Reading the interface between an antibody and DnaJ

The target is the chaperone protein DnaJ from asterids, possibly just one domain of it: MGVDYYKILQVDRSAKDDDLKKAYRKLAMKWHPDKNPNNKKEAEAKFKQISEAYDVLSDPQRGRFMISSARKV

The starting binder is an antibody Fv: VH: QVQLVESGGGLVKPGGSLRLSCVSSGFDYDLHIISWVRQAPGGGLEWVANIYLIVGSTYYVDSVKGRFTSSRDNTKNSLFLQLNSLRAEDTGIYYCTRITVYYYNWGQGTLVTVSS VL: DVVLTQSPLSLPVILGQPASISCRSSQSIDEILSFGDLNWFQQRPGQSPRRLIYKASNRASGVPERFSGSGSGTDFTLEISRVEAEDVGIYYCMQSSIKGQTFGQGTKVEIK

This is the structural model for those sequences.
């Protein structure tokens, strides 16, 4: 099962670059470990997940590859 | 195209100060982790600082805490690292880097020499 | 705090032969955390470092297939299947966390 980066960023699959940036800012502010002092390990894991999702979806070649790989087993 | 350009290195006496600059293009500073890494002459790589601009937090290696501070130029796409109370062991090439899952971009480095 | 220990620190190699560098972490590196995994960097003489491997075993873009990474937990390996002259340089393993990054001491690879 592949990773659904659109779901991780909580955006529709039709999201544009500005939508991706807004979603990333919102989630990064929510899950940055400094903003979650009583849950730092989970927050760090979430922060890394949303950062990866943004890195993939904001790179057209990487985003296309990840969607394609999710359909190949 | 992602570019990182460091500047501000030079020769300074112990106890002196320098301000390093990292000018970048091809990405939004606010959305990424910027890191400073240094390398002493003939030595290995040592992490110096992580700057999380999206939330306004910074982390420093213990040996520079209280002496090095990061700041941003609101009128330019520039990140600064202020080096205060410099010591001989701070001598080295200072790299500005950008960290993502798939990319780890390095600048060319700027040389800091702390010598009497 | 994580400490990465590389072995060997100096690695004389013969062109066309395999070479192997070990990196041991003082704490287990969690595979679930995407960019907190182990990385390998190459620094050729006079150049800035470049990443070879991320997430322990993934080659970065443009990295030749002769480089491969393996390992999990505390023990990691970088392998060069057939050493070429351009592979001379210093190799570092690195782990990243929220508090910062940890580099190994470096392994200097040079031709015998």
């Amino acid at each position: 099962m592949g990773v659904d980066y659109y779901k991780i960023l909580q955006v529709d699959r039709s999201a544009k670059d500005d939508d991706l940036k807004k979603a990333y800012r919102k989630l990064a502010m929510k899950w940055h470990p400094d903003k979650n002092p009583n849950n730092k390990k989970e927050a760090e894991a979430k922060f890394k997940q949303i950062s990866e999702a943004y890195d993939v979806l904001s790179d057209p070649q990487r985003g296309r590859f990840m969607i394609s790989s999710a359909r190949k087993v | 195209q992602v570019q990182l350009v460091e500047s501000g290195g030079g020769l300074v006496k112990p106890g002196g100060s320098l301000r390093l600059s990292c000018v970048s293009s091809g990405f939004d500073y606010d959305l990424h982790i910027i890191s400073w890494v240094r390398q002493a002459p003939g030595g290995g790589l040592e992490w110096v600082a992580n700057i999380y601009l999206i939330v306004g937090s910074t982390y420093y290696v213990d040996s520079v805490k209280g002496r090095f501070t990061s700041s941003r130029d609101n009128t330019k796409n520039s990140l600064f690292l202020q080096l205060n109370s410099l010591r001989a062991e701070d001598t080295g090439i200072y790299y500005c880097t950008r960290i993502t899952v798939y990319y780890y971009n390095w600048g060319q480095g700027t040389l800091v020499t702390v010598s009497s | 705090d994580v400490v990465l220990t590389q072995s060997p620190l100096s690695l004389p190699v013969i062109l066309g032969q395999p070479a192997s560098i070990s990196c041991r972490s003082s704490q287990s590196i969690d595979e679930i955390l995407s960019f907190g995994d182990l990385n390998w960097f190459q620094q050729r003489p006079g150049q800035s470092p470049r990443r070879l491997i991320y997430k322990a075993s993934n080659r970065a873009s443009g990295v030749p297939e002769r480089f491969s990474g393996s390992g999990s937990g505390t023990d990691f390996t970088l392998e060069i299947s057939r050493v070429e002259a351009e592979d001379v340089g210093i190799y570092y393993c690195m782990q990243s966390s929220i508090k910062g990054q940890t580099f190994g001491q470096g392994t200097k690879v040079e031709i015998k």

The site is mostly helical. It runs from target K21, Y24 and R25, past H32 and D34, through E44, F47 and K48, to acidic E52, D55 and D59. Numbering is sequential along each chain, rather than by an antibody scheme. Binder residues are labelled heavy or light; all others are the target's. Every structure and outcome here is computed, not measured. Each candidate is built on the best design so far, the incumbent, and compared with it.

In CDR-H3, heavy V101 packs against E52 and hydrogen-bonds to D55 through its backbone, while heavy Y103 bonds to D59. What are heavy V101L and Y103D likely to do to binding?

Result: Likely nothing, so the incumbent stays. Leucine keeps valine's contacts and also packs on D55, while aspartate finds no steady partner. The edits may offset each other, or both may matter little.

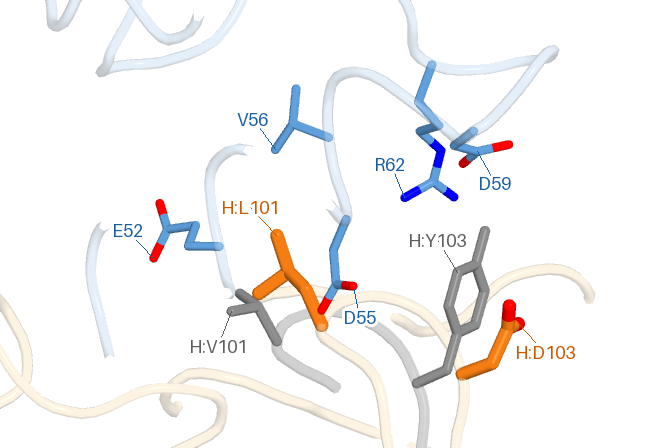
Heavy V101L and Y103D near target E52, D55 and D59, with old side chains gray, new ones orange and target residues blue. These views use one predicted model apiece and draw its polar contacts as dashes; only those that persist from model to model count as bonds in the text.

Light L33, in CDR-L1, rests on A45. Does light L33I reduce affinity for the target?

Result: No, predicted affinity stays about level, and leucine remains. Isoleucine lies against K41 and E44 instead, apparently trading one modest contact for another.

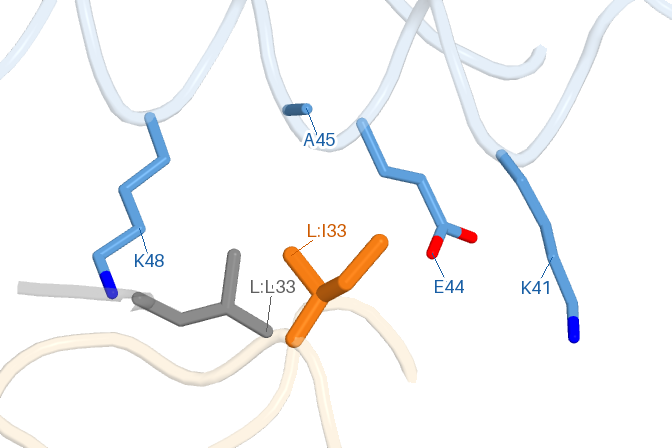
Light L33I near target K41, E44 and A45, with the old binder overlaid on the new pose.

Heavy S57 hydrogen-bonds to D34, heavy Y102 packs against V56 and R62, light K55 pairs with E52, and light S97 has no steady contact. With heavy S57G and Y102H plus light K55E and S97G, is the binder better, worse or equivalent?

Result: Worse, by prediction, and discarded. Neither glycine holds the target, histidine shifts to E52 and D55, and glutamate pairs with K48. The lost contacts may outweigh the new ones, but no edit can be singled out.

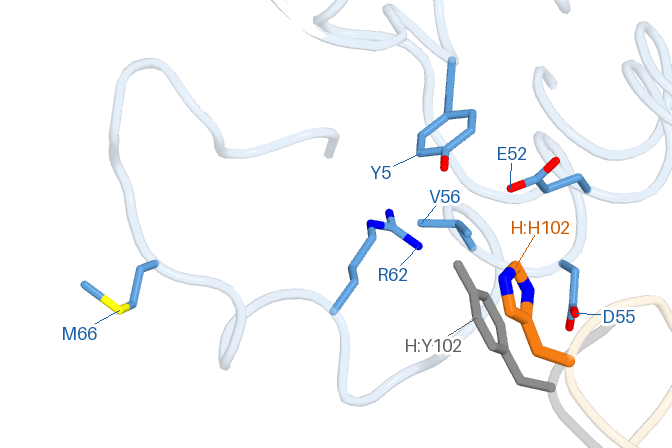
Heavy Y102H with target E52, D55, V56 and R62.

Light S97, still without a partner, sits in CDR-L3. How does light S97K affect the bound state?

Result: The modelled bound state is essentially unaltered, and serine stays. Lysine makes no steady contact either, so a positive charge here seems insufficient by itself.

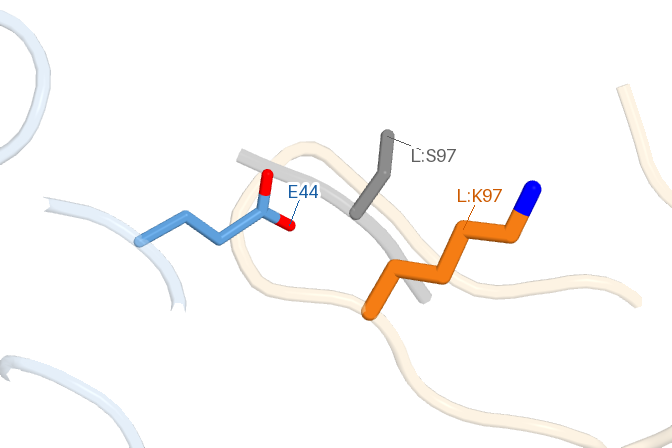
Light S97K and target E44.

Heavy Y52 packs against H32 and F47, and heavy Y102 against V56 and R62; light L33 touches A45, and light F35 touches K48 and S51. Do heavy Y52S and Y102W with light L33W and F35E give the target a stronger partner?

Result: No, a predicted equivalent, so nothing is kept. Serine only grazes H32, and glutamate loses contact. The heavy tryptophan preserves tyrosine's packing, while the light one reaches V3, Q49 and E52, perhaps compensating for the two lost rings.

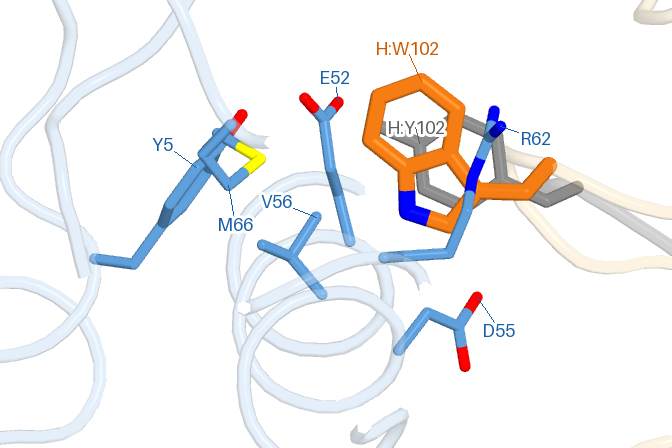
Heavy Y102W beside target V56 and R62.

Neither heavy Y104, in CDR-H3, nor light S97 steadily touches the target. Would heavy Y104G and light S97T strengthen the grip?

Result: Yes, predicted binding strengthens, making this the incumbent. Neither new residue makes steady contact, so the effect looks indirect. Heavy Y52 gains a hydrogen bond to Y24, light S34 gains a backbone bond to K48, and heavy Y103 packs on D55, although heavy-chain bonds to D34 and D59 and packing on A28 are lost. Glycine may let the loop settle differently, but its share cannot be separated from threonine's.

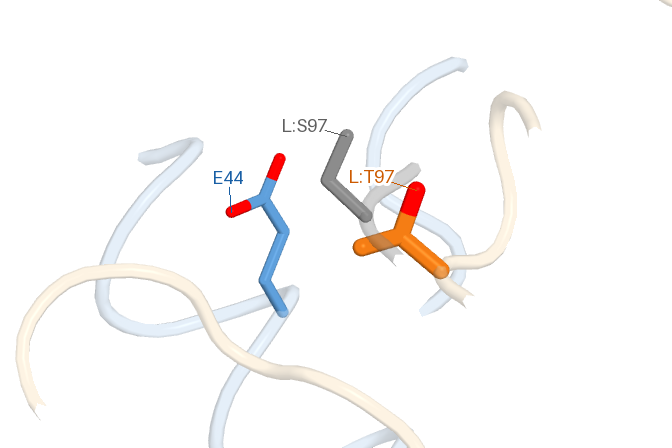
Light S97T and target E44.

Heavy S57 now bonds to H32, and heavy Y102 spans E52, D55, V56 and R62. What are heavy S57R and Y102N likely to do to binding?

Result: Likely diminish it greatly, and both are dropped. Arginine forms a salt bridge with D34, and asparagine bonds to D55 and R62. But packing on E52 and V56 disappears, as do hydrogen bonds from heavy L31 and Y52 to Y24. The new polar contacts apparently cannot repay those losses.

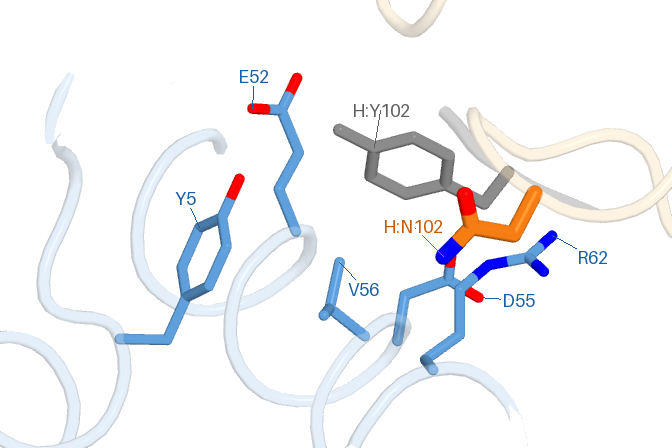
Heavy Y102N with target E52, D55, V56 and R62.

Heavy Y52 engages Y24, H32 and F47; heavy V55 touches M29 and H32; heavy Y103 holds D55; and light D37 pairs with K48. Do heavy Y52P, V55T and Y103D with light D37W reduce affinity?

Result: Yes, predicted affinity falls sharply, and the incumbent stands. No reliable pose emerges, so the new contacts are unknown. Proline could distort CDR-H2 and tryptophan cannot form a salt bridge, but these are only possible causes.

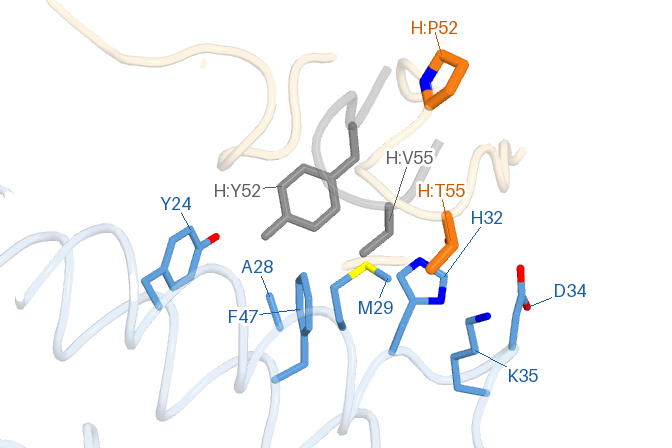
Heavy V55T and Y52P near target Y24, M29, H32 and F47.

Heavy I54, in CDR-H2, leans on R25, while light K99 sits near the like-charged K40. Evaluate heavy I54V with light K99S: better, worse or equivalent?

Result: Equivalent in the prediction, and not adopted. Valine still reaches R25 and serine removes the like-charge encounter, but heavy V101 loses its backbone bond to D55. Any relief seems small or cancelled out.

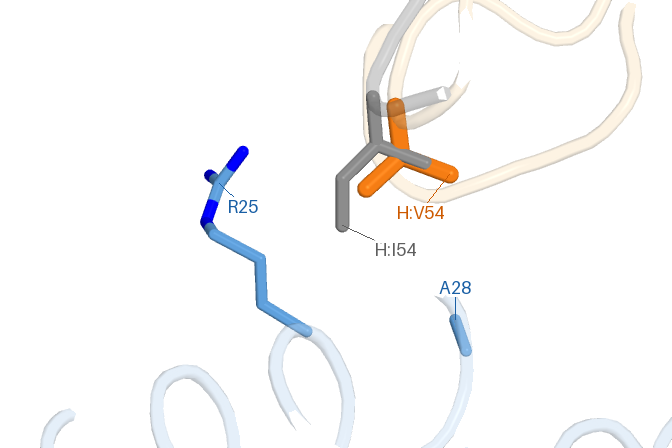
Heavy I54V beside target R25 and A28.

Heavy D30 grazes R25, heavy Y102 spans E52, D55, V56 and R62, heavy Y103 holds D55, and light T97 has no steady partner. How do heavy D30E, Y102F and Y103R with light T97H affect the bound state?

Result: The modelled bound state is stabilised, and all four edits carry forward. Glutamate still only grazes R25. Phenylalanine keeps the packing and bonds to D55 through its backbone. Arginine adds a salt bridge to D55 and a hydrogen bond to S58, while histidine bonds to E44. A long cation plausibly suits this acidic patch, though the credit belongs to the set.

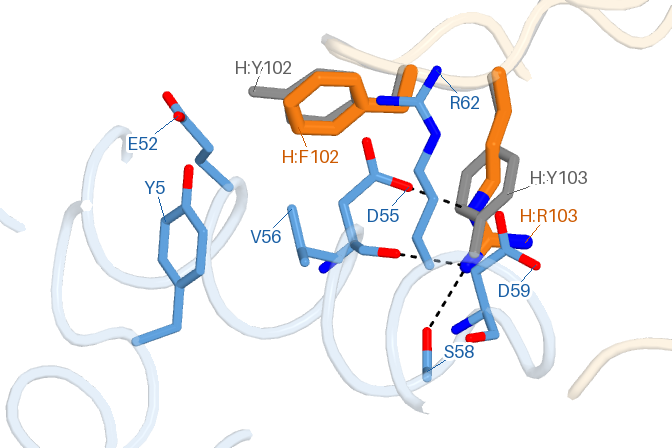
Heavy Y102F and Y103R with target E52, D55, V56, S58 and R62.

Heavy R103 now engages both D55 and S58. Does heavy R103N give the target a stronger partner?

Result: No, a weaker one is predicted, so arginine stays. Asparagine retains just a hydrogen bond to D55. This lone edit suggests that arginine's reach and charge matter in this incumbent, even though the starting design tolerated aspartate here.

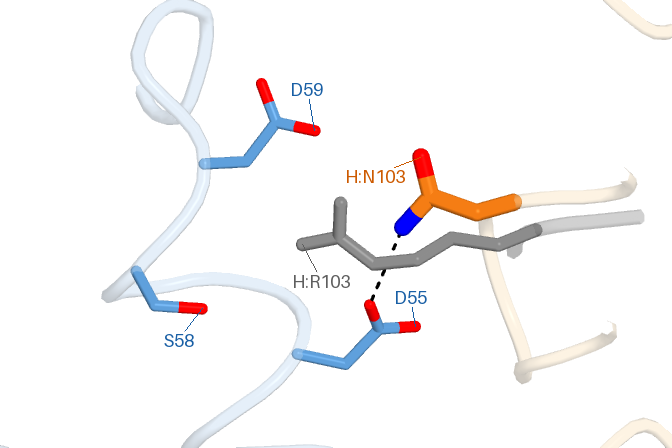
Heavy R103N near target D55, S58 and D59.

Next door, heavy F102 covers E52, D55, V56 and R62. Would heavy F102L strengthen the grip?

Result: No, predicted binding stays roughly where it was, and phenylalanine remains. Leucine keeps the backbone bond to D55 and packs against D55 and V56. A sizeable hydrophobic side chain seems sufficient, with or without a ring.

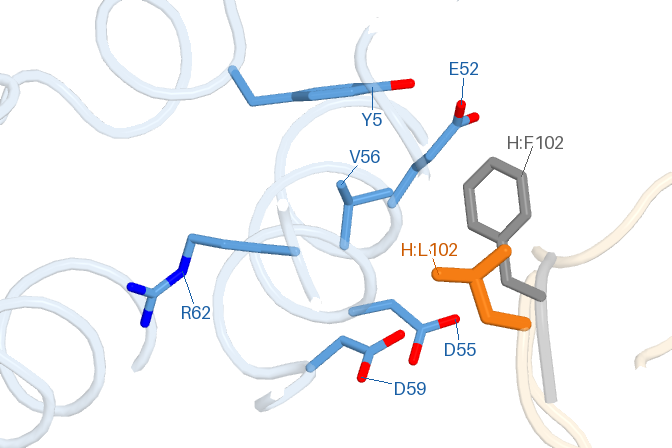
Heavy F102L with target E52, D55, V56 and R62.

In CDR-H1, heavy D28 forms a salt bridge with K21, and heavy E30 brushes R25. What are heavy D28W and E30W likely to do to binding?

Result: Likely diminish it severely, so both acids stay. The first tryptophan packs on K21 without pairing its charge, and the second finds no steady contact. Farther away, heavy R103 leaves D55 for D59. Bulky neutral rings probably suit this basic patch poorly and may shift the whole pose.

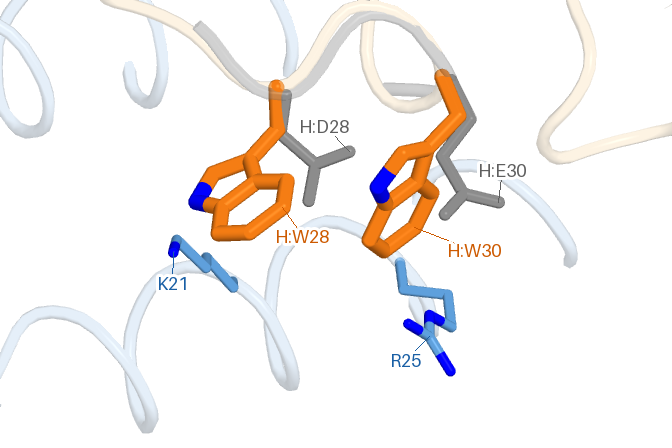
Heavy D28W and E30W near target K21 and R25.

Heavy V101 packs against E52. Does heavy V101T reduce affinity?

Result: No, it raises predicted affinity, giving a new incumbent. Threonine still packs on E52, while in CDR-H2 heavy I54 gains M29 and heavy S57 and Y59 gain contacts with D34. A hydroxyl on a valine-sized side chain may suit the acidic surroundings, but the local contacts do not explain the gain.

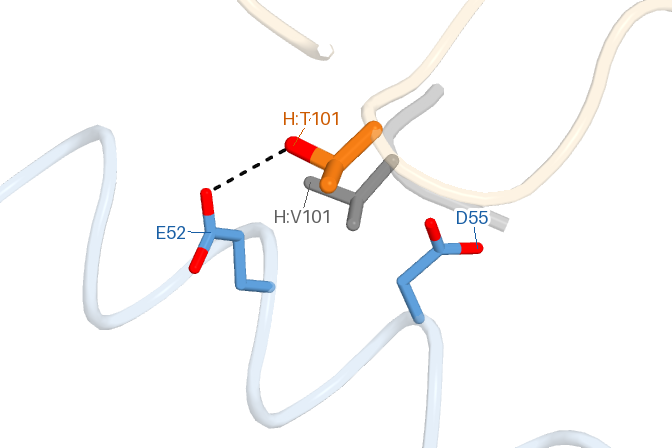
Heavy V101T beside target E52 and D55.

Heavy Y52 engages Y24, H32 and F47; heavy S57 bonds to D34; heavy F102 covers E52, D55 and V56; and heavy R103 holds D55, S58 and D59. Evaluate heavy Y52R, S57T, F102P and R103Y: better, worse or equivalent?

Result: Far worse by prediction, and set aside. The complex cannot be placed with confidence. Proline lacks a backbone NH and tyrosine lacks arginine's charge, which could loosen the hold on D55, but individual blame is uncertain.

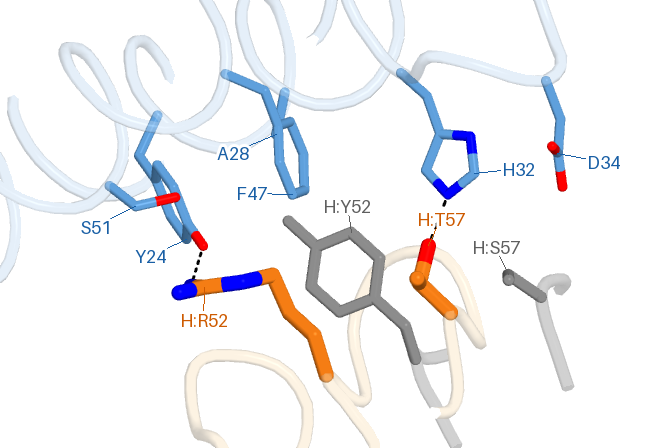
Heavy Y52R and S57T near target Y24, H32, D34 and F47.

Heavy D28 pairs with K21, heavy I54 packs against Y24, R25, A28 and M29, and heavy V55 against M29, H32 and K35. Light Y54, in the framework, has no steady contact. How do heavy D28E, I54L and V55P with light Y54H affect the bound state?

Result: The modelled bound state is strongly destabilised, and the incumbent holds. Glutamate preserves the salt bridge, proline keeps valine's partners, and histidine grazes R71. Leucine, however, loses Y24 and A28, while heavy Y52 loses its bond to Y24 and heavy Y59 its packing on D34. CDR-H2 may sit less snugly, although no edit is isolated.

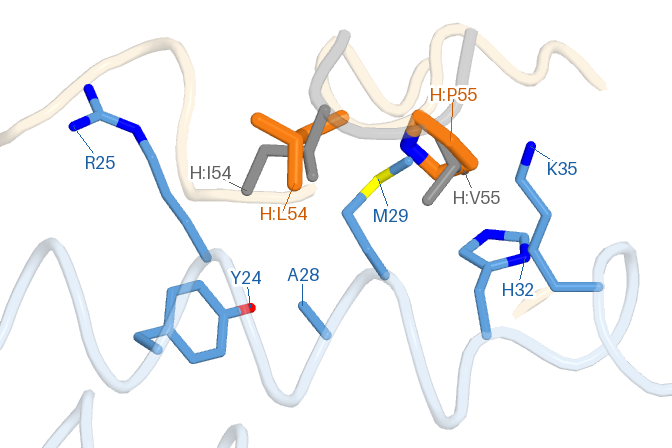
Heavy I54L and V55P with target Y24, R25, A28, M29 and H32.

Heavy E30 brushes R25, heavy R103 holds D55, S58 and D59, light F35 packs against F47 and K48, and light H97 bonds to E44. Do heavy E30R and R103N with light F35L and H97F give the target a stronger partner?

Result: No, a weaker one is predicted, and none is kept. The new arginine and phenylalanine lack steady partners, leucine retains only K48, and asparagine only a bond to D55. Light K99 gains a salt bridge to D34, but heavy S57 and Y59 lose contacts there. Heavy R103N was already harmful alone, so it probably contributes.

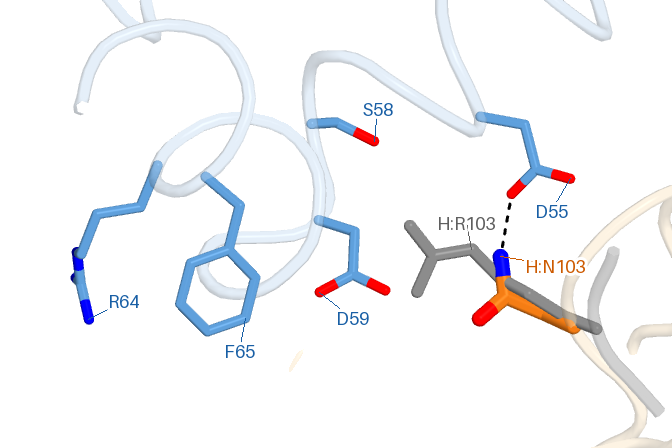
Heavy R103N with target D55, S58 and D59.

The best design overall is the incumbent established by heavy V101T. It also carries heavy D30E, Y102F, Y103R and Y104G and light S97H, and is predicted to bind far better than the start, with a confidently modelled interface.

Its sequence is: VH: QVQLVESGGGLVKPGGSLRLSCVSSGFDYELHIISWVRQAPGGGLEWVANIYLIVGSTYYVDSVKGRFTSSRDNTKNSLFLQLNSLRAEDTGIYYCTRITTFRGNWGQGTLVTVSS VL: DVVLTQSPLSLPVILGQPASISCRSSQSIDEILSFGDLNWFQQRPGQSPRRLIYKASNRASGVPERFSGSGSGTDFTLEISRVEAEDVGIYYCMQSHIKGQTFGQGTKVEIK

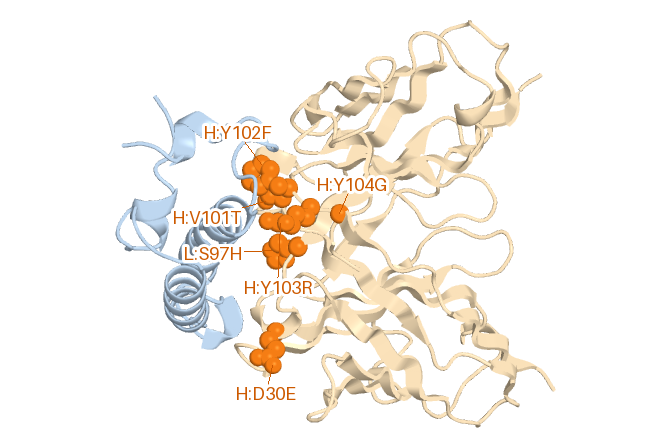
The final complex, with the target pale blue, the binder pale orange and side chains differing from the start as orange spheres.

So what does this target want? Around D55, the predictions favor small, polar threonine at heavy 101, a substantial hydrophobe at heavy 102 and arginine at heavy 103. Glycine at heavy 104 accompanies a gain, though it is never tested alone.

At the basic end, they favor keeping acids at heavy 28 and 30, near K21 and R25. Heavy L31, I54 and V55 supply hydrophobic packing from Y24 to H32, heavy Y52 bonds to Y24, and the hydroxyls of heavy S57 and Y59 meet D34. From the other chain, light F35 and I98 pack against F47, light D37 pairs with K48, and light H97 bonds to E44.

The predictions argue against shortening heavy R103 to asparagine or placing tryptophans at both heavy 28 and 30. More tentatively, since these edits come in groups, they disfavor prolines in the contacting heavy loops and smaller polar residues at heavy 102.